The binder covers a mixed surface on an archease domain-containing protein from Synergistales: a helical stretch rich in acidic side chains, neighbouring strands, and a loop bearing a tyrosine. The binder is a helical miniprotein of 88 residues. All structures and shifts in binding described here are computed, not measured.

Target sequence: MPWKELPHTADAGLEIEADSAEGLVLESAKALYSFMFGEFSDLKPDQEDTIKIESLDLLELFVSWLNELLYIYDVRERIFYPRDVSIDLQGMRLSVNGNLCIPPKPVRAIKAVTYGSAEITTKPTWRFRVYLDL

Starting binder: QRLLDPGLAAEAAEELRPAFEDFRRNPRAWARLDPAVLARIVELLARVGTYLSPEQVERLRRSMVAHQVMNYVKHFLRDYDEAEAAAQ

Structure prediction before any mutation:
Amino acid sequence: MPWKELPHTADAGLEIEADSAEGLVLESAKALYSFMFGEFSDLKPDQEDTIKIESLDLLELFVSWLNELLYIYDVRERIFYPRDVSIDLQGMRLSVNGNLCIPPKPVRAIKAVTYGSAEITTKPTWRFRVYLDL
Amino acid sequence: QRLLDPGLAAEAAEELRPAFEDFRRNPRAWARLDPAVLARIVELLARVGTYLSPEQVERLRRSMVAHQVMNYVKHFLRDYDEAEAAAQ
């Protein structure tokens, strides 16, 4: 086929880097919220909560993590702000303690975090690249 | 959180669980599925999800993004399984 139509969506991408898996969980949430809300400060915590995720592999674990944050925002009108991360890389389980907070004023809506060209690597540092469906 | 008619919930869970498991194994394929498949799933969620607001239902109908819809399916199945376990 000599021609193909380019995608018309200019889907946003996030690239997150951290020194550890736990750091990547925290930093990816911060990146997602920075995209959604821009610069913000002084989040007002409401309620303590815990997110638990089981997955089949590392990529699913992190994609599911970000989509869980979007679900909470969509359904509970709160953002989950992570505090403590426990990750079992052998069992592919994530447990995150944190607070539900009143969300800042949004600047962009996100429908989903997608598997598209998503990629996660662990050396030399933890790096997660992911694309957003707006 | 309120549950709908147990019969409706059971019927929806029976249909939605295989769809969710297929999505987990093949999430990229679901981006190219027949829109009628996603529309059916959204209508099942609307009928059993008494905790979903009309605004949330309308957003799902409009977006038709598989990942977004399947996040809702995941939570429905989790809630259904917890309710079933509590009843045993």
């Amino acid at each position: 086929m000599p021609w193909k139509e380019l995608p018309h969506t200019a889907d946003a991408g996030l690239e997150i880097e951290a020194d550890s898996a736990e750091g990547l969980v925290l930093e990816s949430a911060k990146a997602l919220y920075s995209f959604m809300f821009g610069e913000f400060s002084d989040l007002k915590p409401d309620q303590e909560d815990t997110i638990k995720i089981e997955s089949l592999d590392l990529l699913e674990l992190f994609v599911s993590w970000l989509n869980e944050l979007l679900y909470i925002y969509d359904v509970r009108e709160r953002i989950f702000y992570p505090r403590d991360v426990s990750i079992d890389l052998q069992g592919m389980r994530l447990s995150v303690n944190g607070n539900l907070c009143i969300p800042p004023k949004p600047v962009r809506a996100i429908k989903a975090v997608t598997y598209g060209s998503a990629e996660i690597t662990t050396k030399p540092t933890w790096r997660f690249r992911v694309y957003l469906d707006l | 959180q309120r549950l709908l008619d147990p019969g409706l919930a059971a019927e929806a869970a029976e249909e939605l669980r295989p769809a969710f498991e297929d999505f987990r194994r093949n999430p990229r394929a679901w981006a190219r599925l027949d829109p009628a498949v996603l529309a059916r799933i959204v209508e099942l969620l609307a009928r059993v999800g008494t905790y979903l607001s009309p605004e949330q239902v309308e957003r799902l109908r409009r977006s038709m993004v598989a990942h977004q819809v399947m996040n809702y399916v995941k939570h429905f199945l989790r809630d259904y399984d917890e309710a079933e376990a509590a009843a045993q």

Each mutant is made from the best design so far, the incumbent, and compared with it. Residues belong to the binder unless assigned to the target.

The change p.Tyr72Lys is predicted to render the binder far less sticky. Tyr72, in helix 5, lies against target Tyr71 and Val75 and hydrogen-bonds to target Asp74. With lysine, no reliable binding arrangement emerges, suggesting that a positive charge near that acid cannot replace the ring's packing.

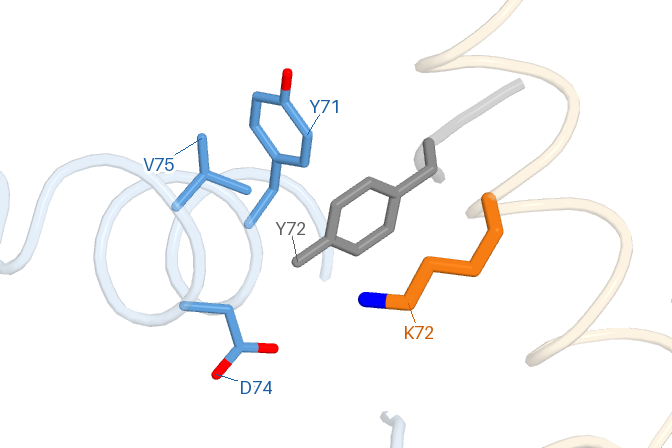
Close-up of p.Tyr72Lys, with the old side chain gray, the new one orange, and target Tyr71, Asp74 and Val75 blue. Throughout, dashed lines are the polar contacts of just the one model drawn; only those that persist from model to model count as bonds in the text.

Relative to the incumbent, p.Arg24Leu with p.Gln68Arg is expected to bind far worse. Arg24 in helix 1 forms a salt bridge with target Glu60, and Gln68 in helix 5 rests on target Lys111. The mutant cannot be placed with confidence, and neither change can be blamed alone.

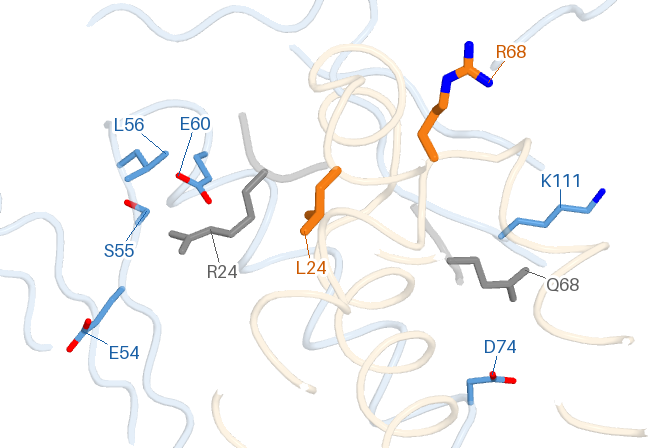
The p.Arg24Leu, p.Gln68Arg mutant laid onto the earlier pose, near target Glu60 and Lys111.

Against the target, the p.His75Trp mutant is predicted to perform worse. Tryptophan keeps this helix 5 position's hydrogen bond to target Glu68 and its contact with target Tyr71. However, Ser63 leaves target Lys111, and Asn71 loses its hydrogen bond to the backbone of target Asn67. The larger ring may disturb the fit elsewhere.

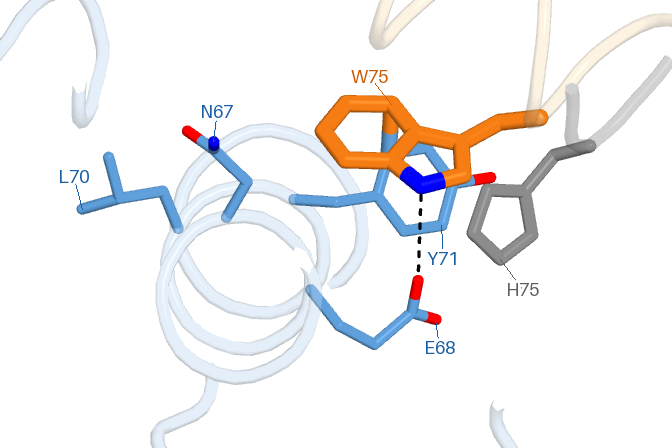
The change p.His75Trp beside target Asn67, Glu68 and Tyr71.

As modelled, p.Arg24Glu makes the binder far less sticky. Arginine pairs with target Glu60, whereas glutamate yields no dependable complex. Repulsion from target Glu60 and Glu54 is a plausible cause.

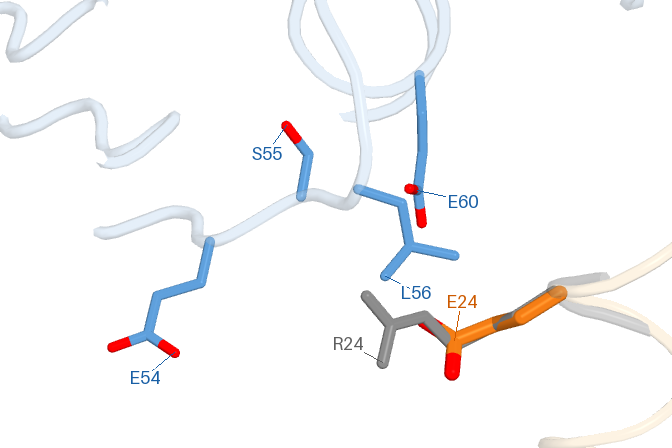
The p.Arg24Glu mutant laid onto the earlier pose, near target Glu54 and Glu60.

Compared with the incumbent, still the starting design, p.Gln68Lys is predicted to bind better. Lysine retains glutamine's contact with target Lys111, hydrogen-bonds to its backbone and reaches target Ala112. Elsewhere, Ala31 meets target Tyr115 and Ser63 hydrogen-bonds to target Asp133, though Arg24 loses its bridge to target Glu60. A long donor seems to suit this exposed strand backbone. The change is carried forward.

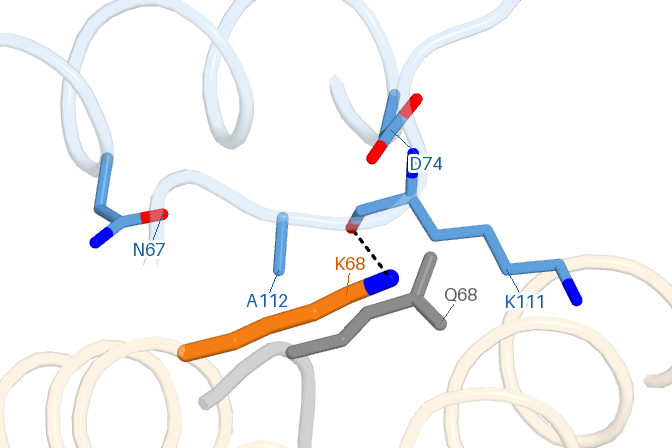
The change p.Gln68Lys beside target Lys111 and Ala112.

The mutant combining p.Arg24Phe and p.His67Asn performs far worse in the predictions. In the incumbent, Arg24 only grazes target Glu54 and Leu56, while His67 in helix 5 sits against target Val63 and Tyr115. No convincing placement survives. Asparagine may suit that nonpolar patch poorly, but its effect is not isolated.

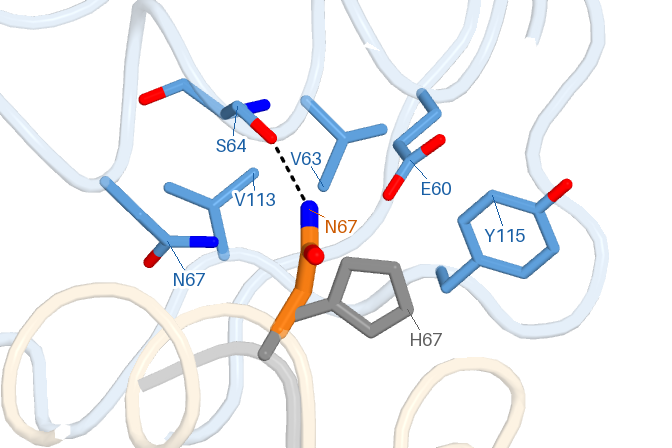
The change p.His67Asn beside target Val63 and Tyr115.

The change p.Pro27Arg is expected to leave the binder less sticky. Proline, in helix 2, touches target Glu60 and Tyr115. Arginine keeps the latter contact and forms a salt bridge with target Asp57, but Arg28 and Ala31 stop packing against target Tyr115. The added charge pairing apparently fails to repay such losses.

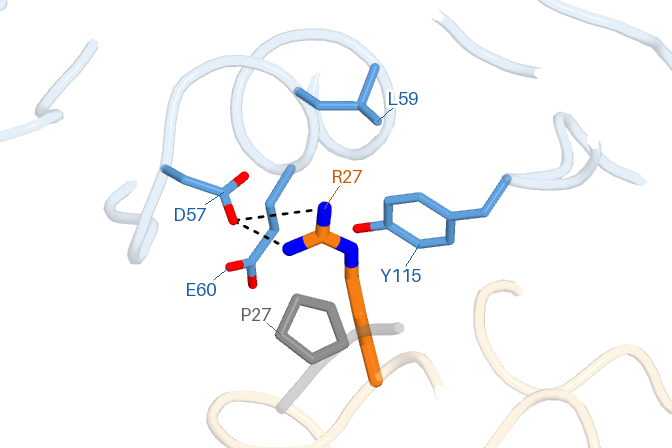
The change p.Pro27Arg beside target Asp57, Glu60 and Tyr115.

Relative to the incumbent, p.Ala31Glu is predicted to bind better. Both side chains contact target Tyr115 from helix 2, and glutamate's longer stem may cover more of the ring. His67 gains contact with target Glu60 while other contacts lapse, including Pro27 with target Tyr115, so the cause is uncertain. This mutant becomes the incumbent.

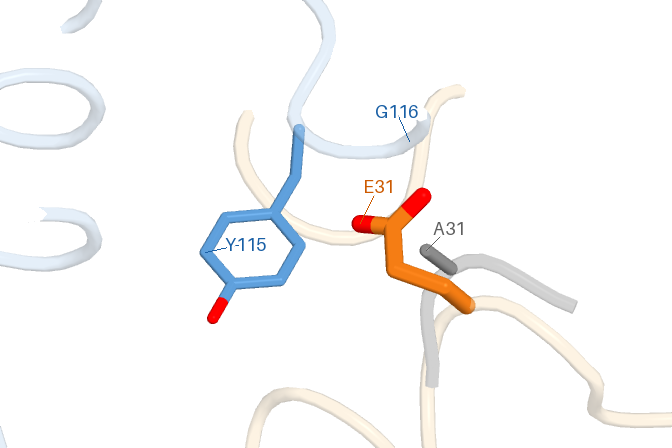
The change p.Ala31Glu beside target Tyr115 and Gly116.

Against the target, p.Arg24Met is computed to perform about on par with the incumbent. Arg24, now paired with target Glu54, gives way to a methionine that merely brushes target Glu54, Ser55 and Leu56. That salt bridge appears dispensable, though the incumbent keeps its arginine.

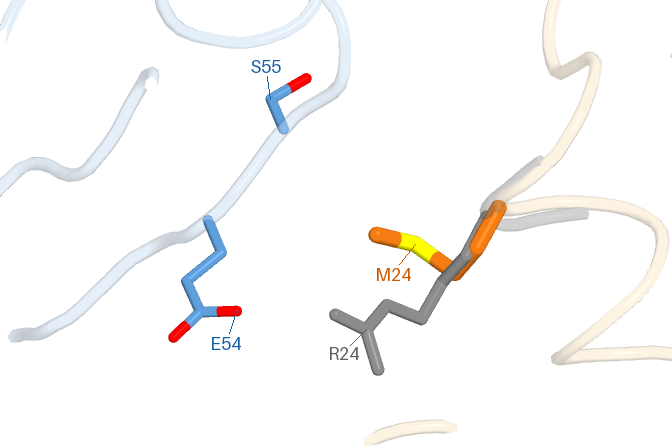
The change p.Arg24Met beside target Glu54 and Ser55.

The change p.Arg25Lys leaves predicted stickiness about the same. Either positive side chain only skims target Leu56 from helix 1, so the interface has little to gain or lose. The incumbent stays.

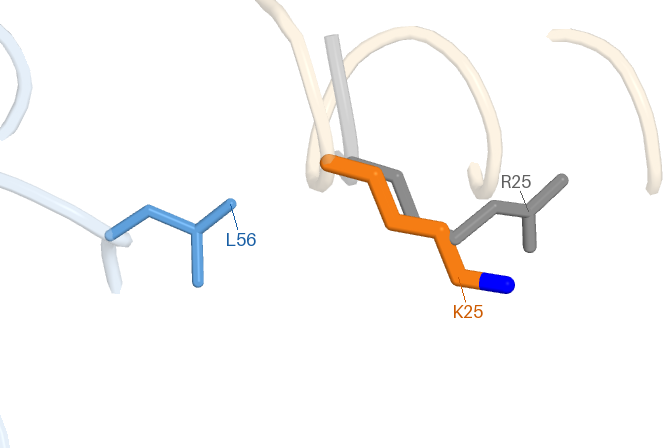
The change p.Arg25Lys beside target Leu56.

Compared with the incumbent, p.Phe23Lys is expected to bind far worse. Phe23 in helix 1 scarcely reaches target Glu60, and lysine makes no lasting contact. Yet Arg24, Ser63 and Val65 lose their respective links to target Glu54, Asp133 and Thr114. Perhaps the hydrophobic ring supports the binder's own fold.

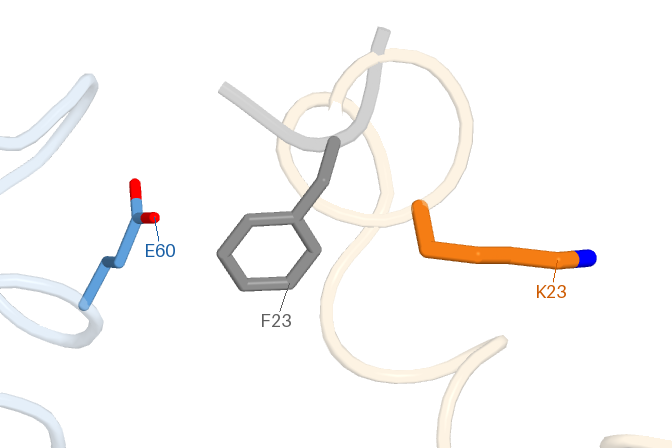
The change p.Phe23Lys beside target Glu60.

The mutant carrying p.Arg28Tyr and p.His75Arg is predicted to perform far worse. Arg28 in helix 2 forms a salt bridge with target Asp57 and both packs against and hydrogen-bonds to target Tyr115. His75 engages target Glu68 and Tyr71. Replacing both leaves no trustworthy complex, and their shares of the damage are unknown.

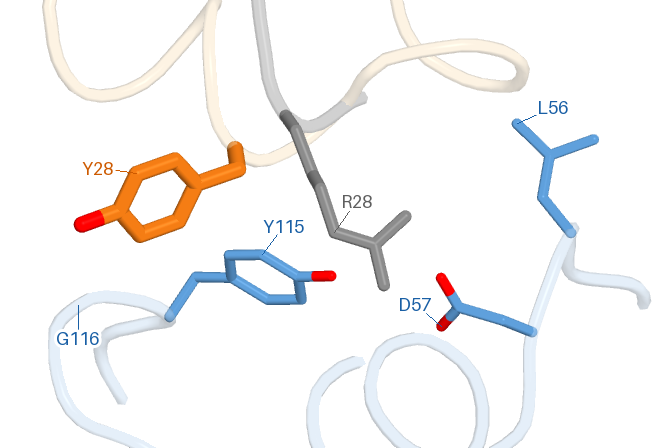
The change p.Arg28Tyr beside target Asp57 and Tyr115.

As modelled, p.His75Phe renders the binder far less sticky. The binder shifts, and phenylalanine meets target Asp74 in place of target Glu68 and Tyr71. Unlike histidine and tryptophan, this ring cannot donate a hydrogen bond, which may explain why the penalty exceeds tryptophan's.

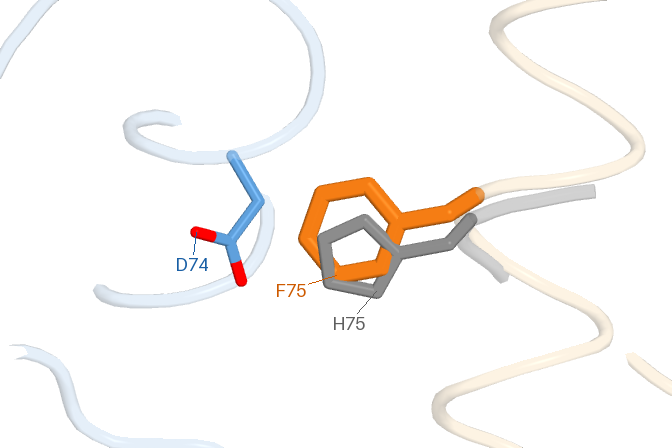
The change p.His75Phe beside target Asp74, with the old binder laid onto the new pose.

Relative to the incumbent, p.Phe20Tyr with p.His67Val is predicted to bind far better. In helix 1, Phe20 has no steady partner on the target, while tyrosine just reaches target Glu60. Valine keeps histidine's contact with target Tyr115 but drops target Glu60 and Val63. Phe23 now meets target Tyr115, and Arg24 lies against target Leu56 and switches its salt bridge from target Glu54 to Glu60. Compact valine may let helix 1 settle closer, although neither change is tested alone. Both are carried forward.

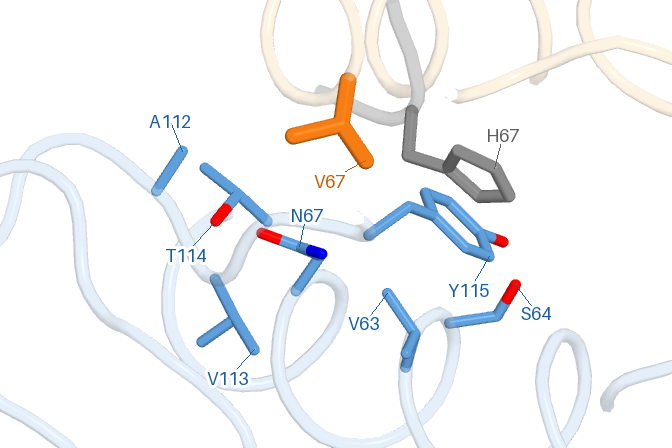
The change p.His67Val beside target Val63 and Tyr115.

Against the target, p.Leu8Glu with p.Asn71Met is expected to perform about as well as this incumbent. Position 8 in helix 1 has no stable target contact with either side chain. In helix 5, methionine trades asparagine's hydrogen bond to the target's Asn67 backbone for packing against target Asn67 and Glu68, seemingly an even exchange. Neither change is kept.

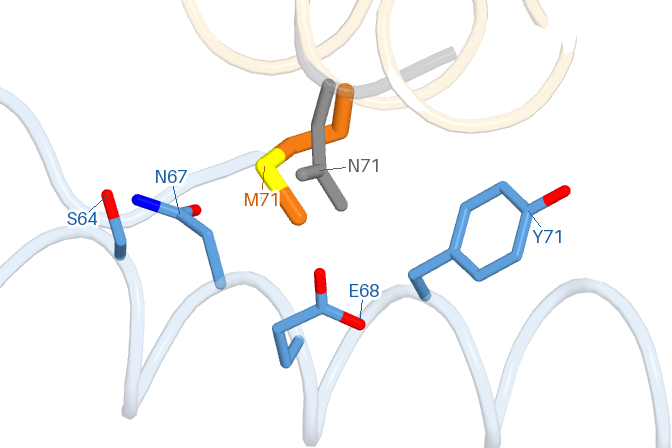
The change p.Asn71Met beside target Asn67 and Glu68.

Together, p.Val65Ser and p.Asn71Met leave the binder about as sticky in the predictions. Loop residue Val65 nestles against target Lys111, Ala112 and Asp133, whereas the smaller serine only brushes the last two. Methionine again swaps a hydrogen bond for packing. Both positions appear tolerant, and the incumbent stands.

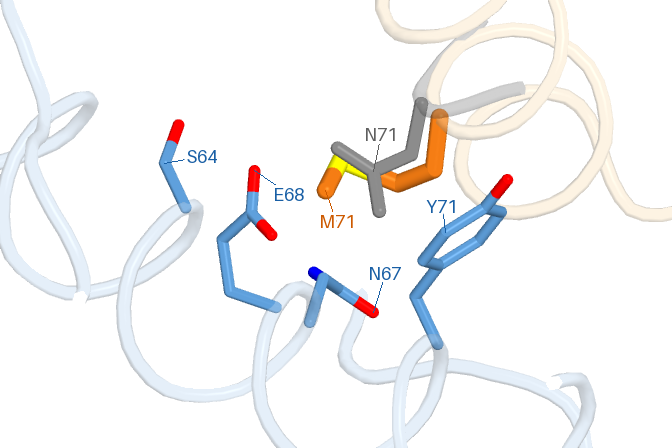
The change p.Asn71Met among target Ser64, Asn67, Glu68 and Tyr71.

The best design overall carries p.Phe20Tyr, p.Ala31Glu, p.His67Val and p.Gln68Lys. Its interface is modelled with confidence, and it is predicted to bind far better than the start.

Final binder: QRLLDPGLAAEAAEELRPAYEDFRRNPRAWERLDPAVLARIVELLARVGTYLSPEQVERLRRSMVAVKVMNYVKHFLRDYDEAEAAAQ

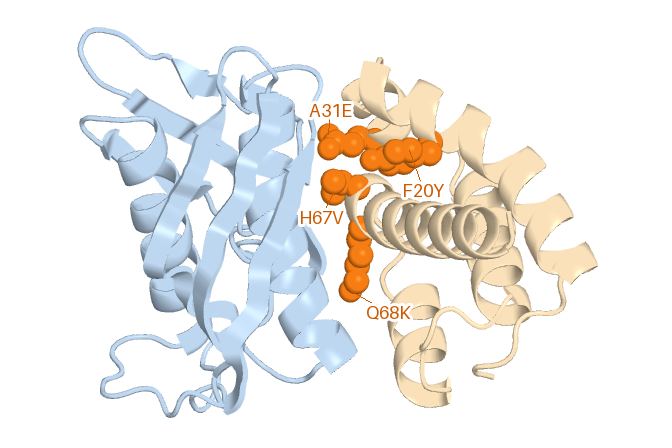
The whole final complex, with the target pale blue, the binder pale orange and side chains that differ from the start as orange spheres.

The predictions favor a binder that holds two regions. Around target Tyr115, they favor packing from Phe23, Pro27, Arg28, Glu31 and Val67, with Arg28 and Glu31 also hydrogen-bonding to the target loop's backbone. Along the target's acidic helix, they favor aromatic Tyr72 and compact, hydrogen-bonding His75 against target Tyr71, while Arg24, Arg59 and Lys74 pair with target Glu60, Asp74 and Glu68, respectively.

Val67 is supported only in company with Tyr20. Lysine at 68 helps when introduced, although it is not among the final design's main contacts. The changes to avoid are lysine in place of the ring at 23 or 72, an acid at 24, arginine at 27, and a bulkier or purely nonpolar ring at 75.